# Substitutions in a minibinder against the Cdc25 phosphatase Ibp1

The starting design is a 74-residue, three-helix minibinder modelled against the Cdc25 phosphatase Ibp1 from Dimargaritaceae. All structures and effects described here come from computation, and none has been measured experimentally.

Target sequence: MTSSAYITEYIDHDELARLVRDPSNVPGKDYLVIDVRTDDYAGGHIPHGLNVPAHQFRDFVPYILTNYATVPLFVVHCALSQVRGPKSARILREILADRAPTGPDAVKPQVKVLRGGITQWVQEYRNDAQLIAEFDHELWDGERDY

Starting design: QASKKMILKFLLIQKEQNLKYAKKKGIILTPEDKQKLRDIVMRAYKAQVENGVDVGLSIRKELPEVVKEADEDQ

Co-folded model of the target and the binder:
Amino acid sequence: MTSSAYITEYIDHDELARLVRDPSNVPGKDYLVIDVRTDDYAGGHIPHGLNVPAHQFRDFVPYILTNYATVPLFVVHCALSQVRGPKSARILREILADRAPTGPDAVKPQVKVLRGGITQWVQEYRNDAQLIAEFDHELWDGERDY
Amino acid sequence: QASKKMILKFLLIQKEQNLKYAKKKGIILTPEDKQKLRDIVMRAYKAQVENGVDVGLSIRKELPEVVKEADEDQ
């Protein structure tokens, strides 16, 4: 049993923001953001990522790995990154460990959780169109329980 | 490799998120609007299945535009 698969690795919002702002970083090639929100997805998201609902995440890992096999960094998040995000990241890390590539040039992708989830991201960047797509202030500022 | 079934299921989930958004905002989608969403899904499906084109990132731009145009037409 490898205990490293159960350790949640985090990325802070400022580091991810630097990756997203840098045009030399190609989403889907140099990194991939995976948003696992479900019914709470509407109202704004990090651009250029995927939405894969947490309850279906394990079923979609083959899709992710087939289409994004060489991505060195996956960033997973939910609303607060306290439950759904860490659980989904652990699932991805487990499956990556079971499918470890062979050969001298094998690279294992990193899987990190965005600390604070989309809630902190919006708090920091809500006025920055480079960092938030489809922002809807009425949904975000209304009766949302964040 | 991702199966054809998994590709379609992923694309339909993306469409469902846009339907949920429209419902939350009270935006009325006509049958024509819903057909546009289906057409986007099927075009993306064929592109990925037939040509290997990764559409997962691009579909998130096309689907919301249909809902935005429907809202503007009210």

The binder's first helix lies along the target. Met6, Ile7, Lys9, Phe10 and Ile13 cover a patch around target Phe60 and Tyr63, Gln14 and Gln17 hydrogen-bond to target Asn51, and Lys20, Tyr21, Lys24 and Lys25 meet an acidic region. Binder Gln48 and Asp54 reach target Asn67 and Tyr68, while Leu57 and Arg60 sit against target Gly49 and Leu50. Each trial modifies the parent sequence, meaning the best design up to that point, and is compared with it.

## Trial 1: I7N and F10M

In the first helix, Ile7 rests on target Tyr63, and Phe10 on both Phe60 and Tyr63. Replacing them with asparagine and methionine ranks far worse, and no reliable pose emerges. The aromatic patch probably loses nonpolar cover, although the two effects cannot be separated.

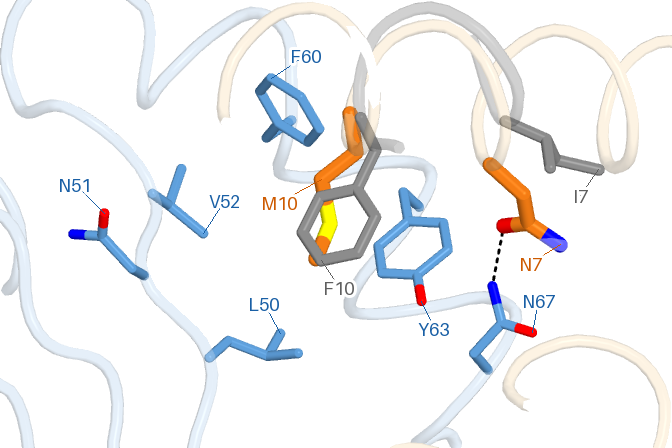
I7N and F10M near target Phe60 and Tyr63, with old side chains in gray, new ones in orange and target residues in blue. The close-ups each come from a single predicted structure, whose polar contacts are dashed; a bond that most other predictions lack is treated as absent in the text.

## Trial 2: M6L and K15M

Binder Met6 touches target Asp59 and Phe60, whereas Lys15 has no consistent partner. The pair is computed to be favorable, and both substitutions enter the parent sequence. Leu6 lies against target Phe60 and Tyr63, and Met15 stays out of the interface. Leucine may fit the rings well, but its contribution is not isolated.

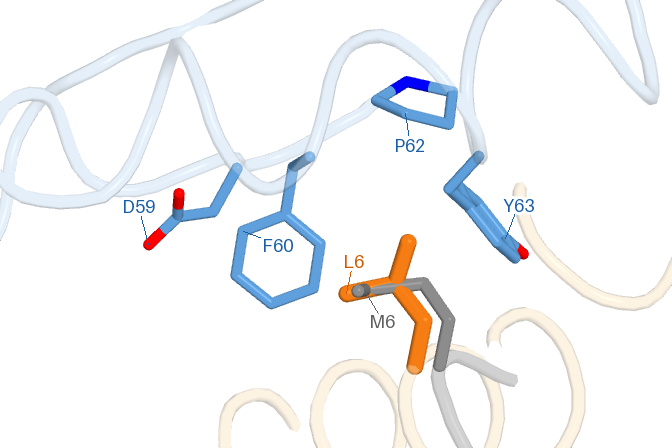
M6L beside target Asp59, Phe60, Pro62 and Tyr63.

## Trial 3: L6M and I13M

Methionine replaces both Leu6, on target Phe60 and Tyr63, and Ile13, on target Pro53 and Phe60. The variant ranks about level with the parent sequence, which is retained. Each methionine keeps its predecessor's partners, suggesting that this patch accepts more than one nonpolar shape at these positions.

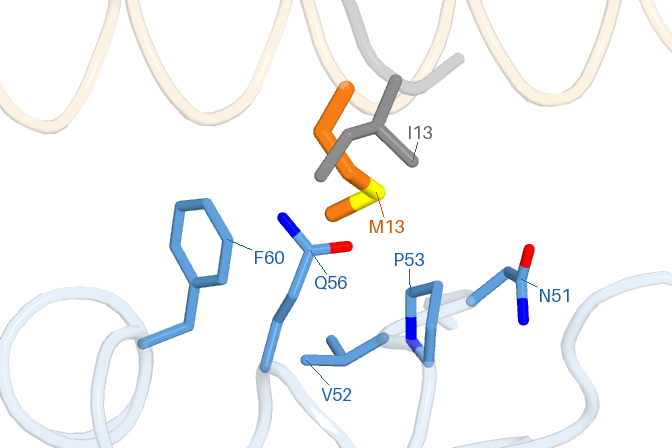
I13M near target Pro53, Gln56 and Phe60.

## Trial 4: F10E

Binder Phe10, which contacts target Phe60 and Tyr63, becomes glutamate. The predicted effect is strongly negative, and the binder cannot be placed with confidence. A likely cause is the cost of taking a carboxylate out of water and setting it against aromatic rings that offer no countercharge.

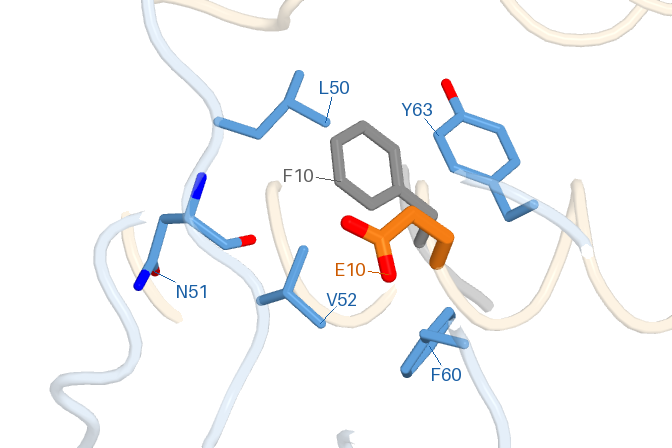
F10E laid onto the parent pose, near target Leu50, Phe60 and Tyr63.

## Trial 5: R60Y

Arg60, in the binder's third helix, hydrogen-bonds to target Tyr41, His45 and the Gly49 backbone, and also lies against Leu50. Tyrosine here scores far below the parent sequence. No dependable pose results, perhaps because a rigid ring cannot reproduce arginine's reach, charge and hydrogen bonding.

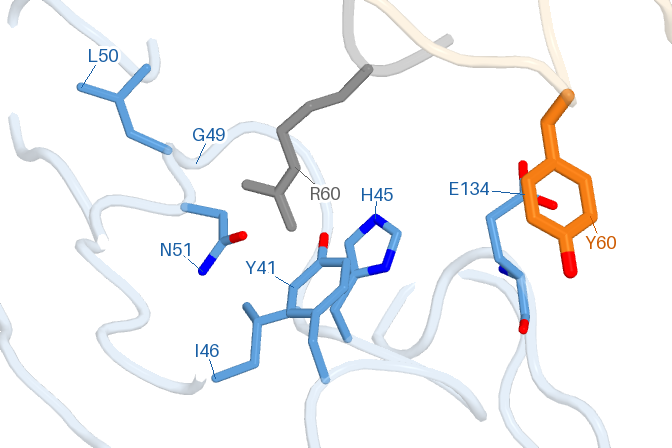
R60Y laid onto the parent pose, among target Tyr41, His45, Gly49 and Glu134.

## Trial 6: Q14I

Isoleucine replaces Gln14, a first-helix residue hydrogen-bonded to the backbone of target Asn51. This is predicted to weaken binding greatly, leaving the pose uncertain. The isoleucine side chain cannot donate a hydrogen bond, and that bond may help hold the helix in register.

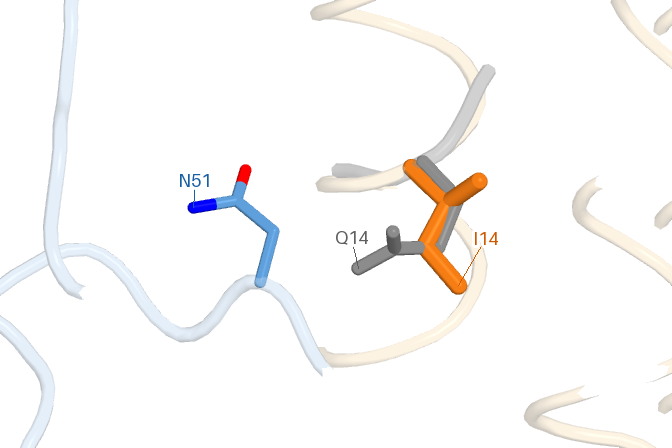
Q14I next to target Asn51.

## Trial 7: L6M and L19I

Binder Leu6 sits on target Phe60 and Tyr63, while Leu19 makes no lasting target contact. Together the substitutions rank far worse. Met6 keeps both aromatic partners, but the binder shifts, losing the hydrogen bonds from Gln14 to target Asn51 and from Gln48 to target Asn67. Local contacts do not explain the shift. Since L6M is tolerated in trial 3, β-branched Ile19 may be disturbing the helix, though it is not tested alone.

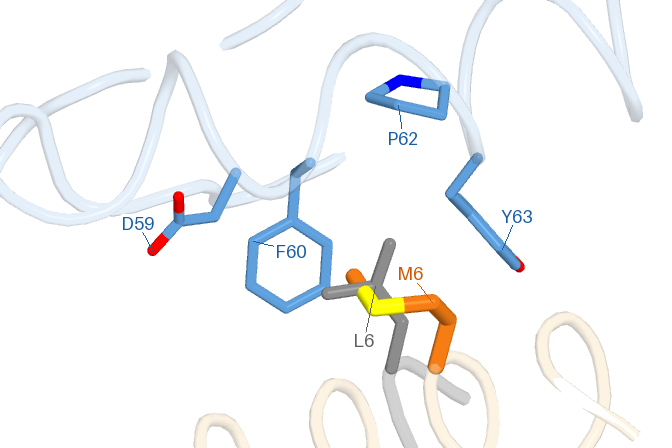
L6M beside target Phe60 and Tyr63.

## Trial 8: L57V

Leu57 extends from a binder loop to target Gly49 and Leu50. Shortening it to valine is computed to be unfavorable. Val57 has no persistent contact with the target, so the extra length of leucine appears necessary to span the gap.

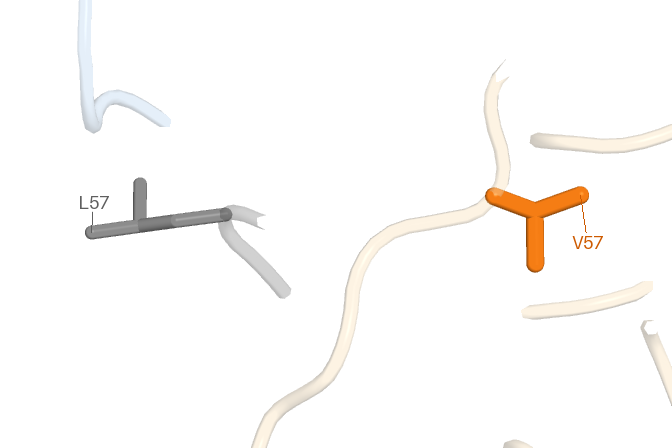
L57V with the parent binder laid onto the new pose, and no target residue close enough to draw.

## Trial 9: L57V and R60S

Both original residues lie against target Gly49 and Leu50, and binder Arg60 also hydrogen-bonds to Tyr41, His45 and the Gly49 backbone. The double substitution scores far below the parent sequence. Val57 again falls short, Ser60 only grazes target Glu134, and binder Gln14 and Gln48 lose their hydrogen bonds. The drop exceeds that of L57V alone, implying an added cost from losing arginine's long, charged side chain.

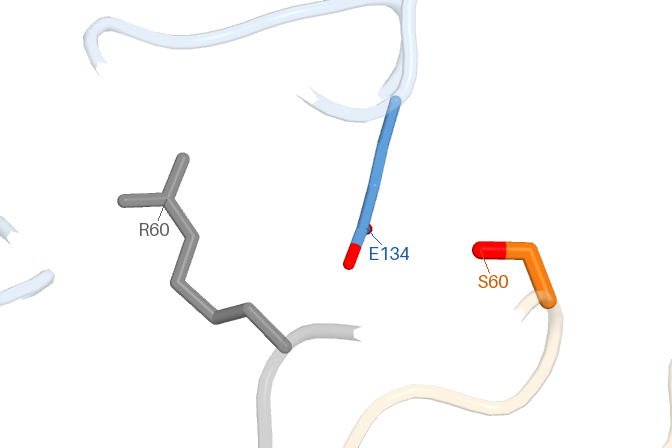
R60S near target Glu134, with the parent binder laid onto the new pose.

## Trial 10: L6R and R60T

Arginine replaces Leu6 on target Phe60 and Tyr63, and threonine replaces Arg60 beside target Tyr41, His45 and Gly49. The predicted effect is large and negative, with no trustworthy pose. Removing Arg60 could suffice, given the earlier variants there, so the cost of a charge at position 6 remains unknown.

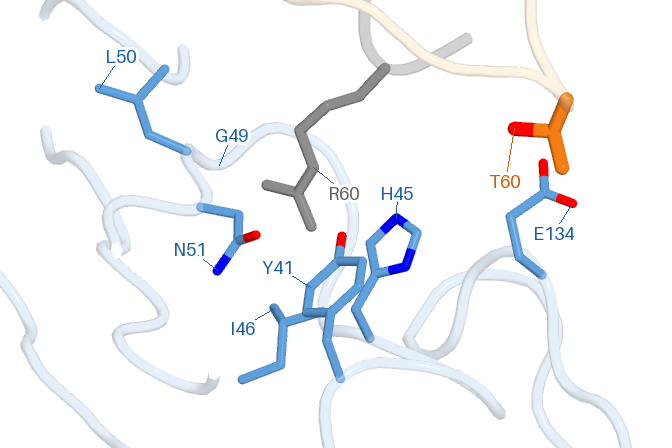
R60T laid onto the parent pose, near target Tyr41, His45 and Gly49.

## Trial 11: F10V

Valine takes the place of binder Phe10 against target Phe60 and Tyr63. The variant ranks far worse and yields no convincing complex. As nonpolar valine fares poorly just as glutamate does, the site probably needs the size or flat face of a ring as well as hydrophobicity.

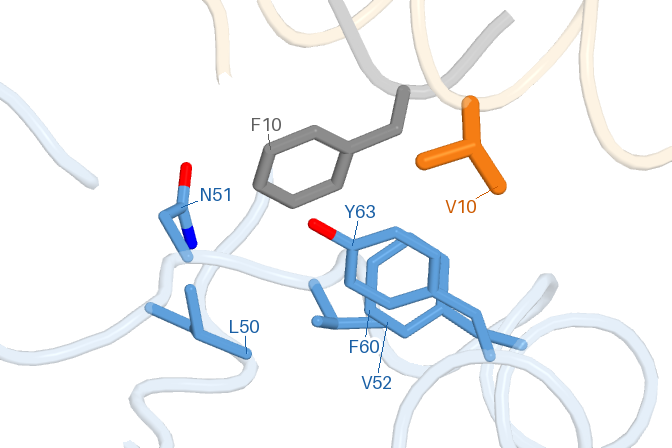
F10V near target Leu50, Phe60 and Tyr63.

## Trial 12: P64H

Pro64, in the binder's third helix, touches target Glu134. Histidine is predicted to strengthen binding and is carried forward. His64 keeps that contact. Elsewhere, binder Tyr21, Lys24 and Leu57 gain contacts with target Ala42, Leu139 and Pro27, respectively, while Arg60 loses its packing against Gly49 and Leu50. Proline lacks the backbone NH used in helical hydrogen bonds, so its removal may let the helix settle better.

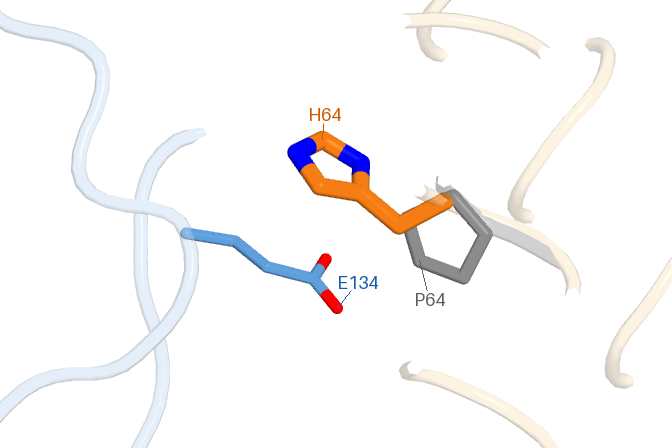
P64H beside target Glu134.

## Trial 13: L6V

In the current parent sequence, Leu6 contacts target Phe60, Pro62 and Tyr63. Valine leaves the ranking essentially unchanged and is not adopted. Val6 reaches only Phe60, which suggests that the other contacts from this position contribute little.

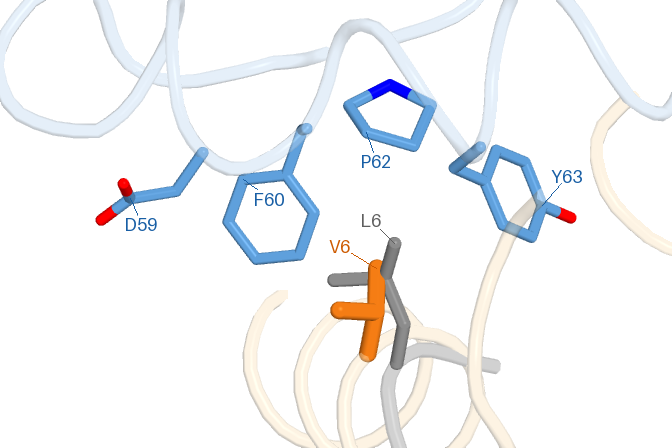
L6V near target Phe60, Pro62 and Tyr63.

## Trial 14: Q48F and L57F

Gln48, in the binder's second helix, touches target Tyr63 and hydrogen-bonds to Asn67, while Leu57 nestles among target Pro27, Gly49, Leu50 and Tyr68. Phenylalanine at both positions is computed to be highly unfavorable, and the pose is unresolved. A lost hydrogen bond at position 48, crowding at position 57, or both could be responsible.

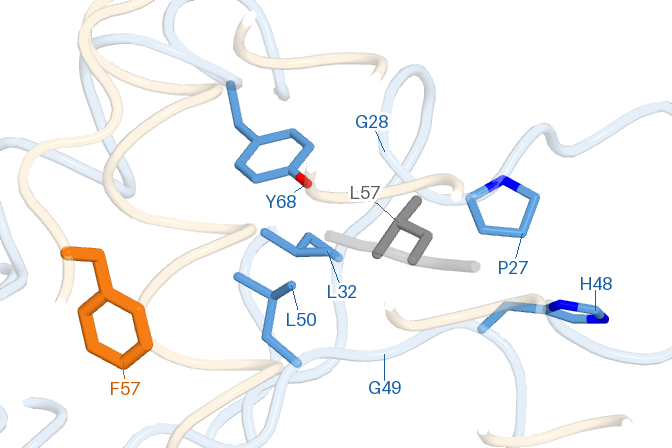
L57F laid onto the parent pose, among target Pro27, Gly49, Leu50 and Tyr68.

## Trial 15: Q17L and H64R

Binder Gln17 hydrogen-bonds to target Asn51 and the Thr38 backbone and leans on Tyr41; His64 touches target Glu134. This pair scores far below the parent sequence. Leu17 contacts Thr38 and Asn51 without hydrogen bonding, and Arg64 merely brushes Tyr41 and Glu134. The missing bonds are a plausible cause, but this trial cannot separate the substitutions.

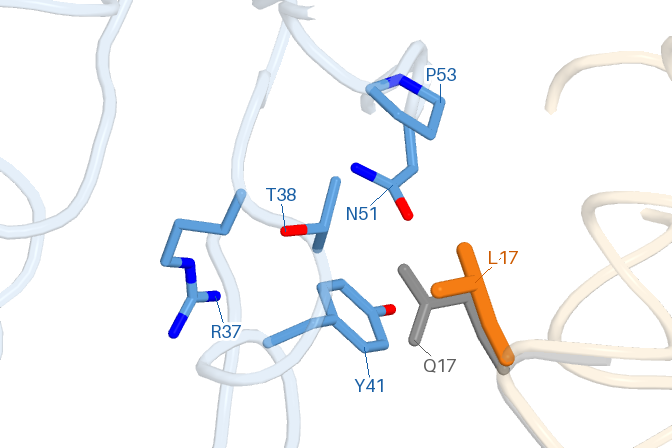
Q17L among target Thr38, Tyr41 and Asn51.

## Trial 16: Y21N and K24Y

Binder Tyr21 lies against target Ala42, Asp136 and Leu139 and hydrogen-bonds to Asp136. Lys24 bonds to the target's Asp39 backbone, touches Leu139 and forms a salt bridge with Glu143. Changing both is predicted to weaken binding sharply. Asn21 retains only Ala42, and Tyr24 only Leu139. The penalty probably reflects lost packing and polar pairing across this acidic region.

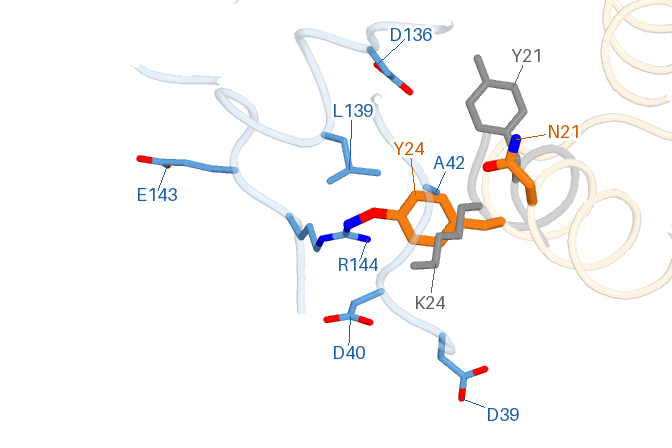
Y21N and K24Y near target Asp39, Ala42, Asp136, Leu139 and Glu143.

## Trial 17: K20R and D54N

Binder Lys20 forms a salt bridge with target Asp39, and loop residue Asp54 touches and hydrogen-bonds to target Tyr68. The variant ranks better and becomes the parent sequence. Arg20 rests against Asp39 without the salt bridge, while Asn54 keeps the Tyr68 contacts and adds a hydrogen bond to the backbone of target Asn67. An amide can donate to a backbone carbonyl where a carboxylate cannot, which may help, although neither substitution is tested alone.

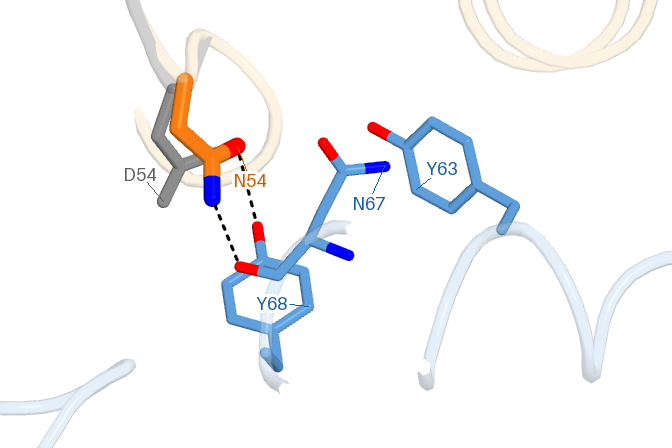
D54N beside target Tyr63, Asn67 and Tyr68.

## Trial 18: I13V and N18Q

Binder Ile13 contacts target Pro53 and Phe60, and Asn18 has no regular partner. The predicted effect is roughly neutral, so the parent sequence stands. Val13 preserves both contacts, and Gln18 just skims target Glu134. As with methionine earlier, position 13 seems tolerant of different nonpolar sizes.

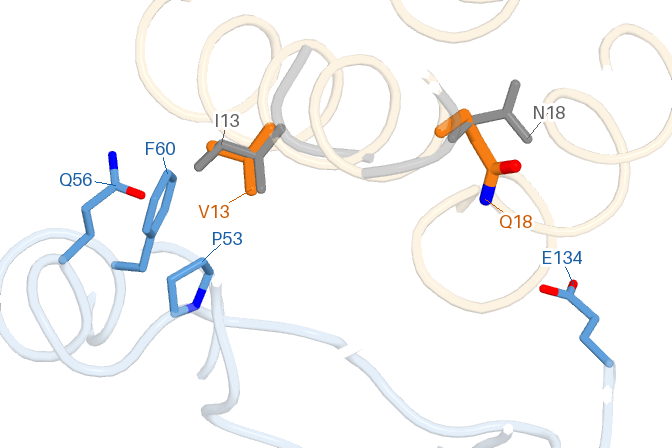
I13V and N18Q with target Pro53, Gln56, Phe60 and Glu134.

## Trial 19: Q17L

Leucine, now as the only substitution, replaces the Gln17 that hydrogen-bonds to target Thr38 and Asn51 and touches Tyr41. It ranks far worse. Leu17 keeps only a packing contact with Asn51, and binder Tyr21 loses its packing against target Ala42 and Asp136. The glutamine amide therefore appears to be an important bridge, and its loss could account for trial 15 without H64R.

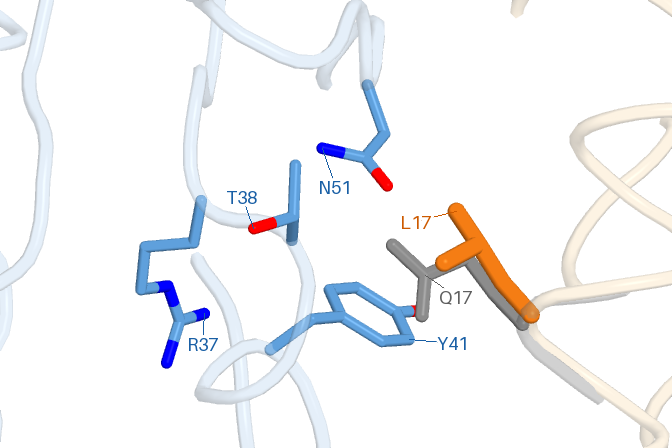
Q17L near target Arg37, Thr38, Tyr41 and Asn51.

## The design with M6L, K15M, K20R, D54N and P64H

The best design is the parent sequence established in trial 17. It ranks far better than the starting design, and its interface is predicted with confidence.

Final sequence: QASKKLILKFLLIQMEQNLRYAKKKGIILTPEDKQKLRDIVMRAYKAQVENGVNVGLSIRKELHEVVKEADEDQ

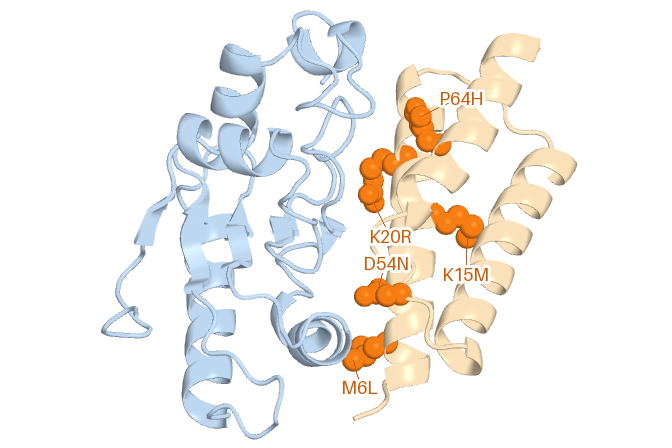
The final complex, with the target in pale blue, the binder in pale orange and side chains that differ from the start as orange spheres.

## What the predictions favor against Ibp1

The predictions favor an interface carried by binder Phe10, Gln14, Gln17 and Arg60, where single substitutions bring large penalties. Position 10 appears to need an aromatic ring against target Leu50, Phe60 and Tyr63. Positions 14 and 17 suit amides that hydrogen-bond to target Asn51 and, from position 17, the Thr38 backbone. Position 60 suits a long, positive side chain, though its partners vary: in the final model, Arg60 lies against target Tyr41 and forms a salt bridge with Glu134. Position 57 benefits from leucine's reach toward target Gly49 and Leu50.

Histidine is preferred to proline at binder position 64. Paired substitutions, which give less specific evidence, support Tyr21 with Lys24 at the acidic region, Arg20 with Asn54, and Leu6 with Met15. Positions 6 and 13 appear to allow some variety among nonpolar side chains.

The predictions argue against shrinking or charging Phe10, making Gln14 or Gln17 hydrophobic, replacing Arg60 with a ring or a short side chain, shortening Leu57, and placing phenylalanine at both 48 and 57. The result for L6M with L19I also suggests caution with conservative substitutions in the first helix, even at positions that do not touch the target.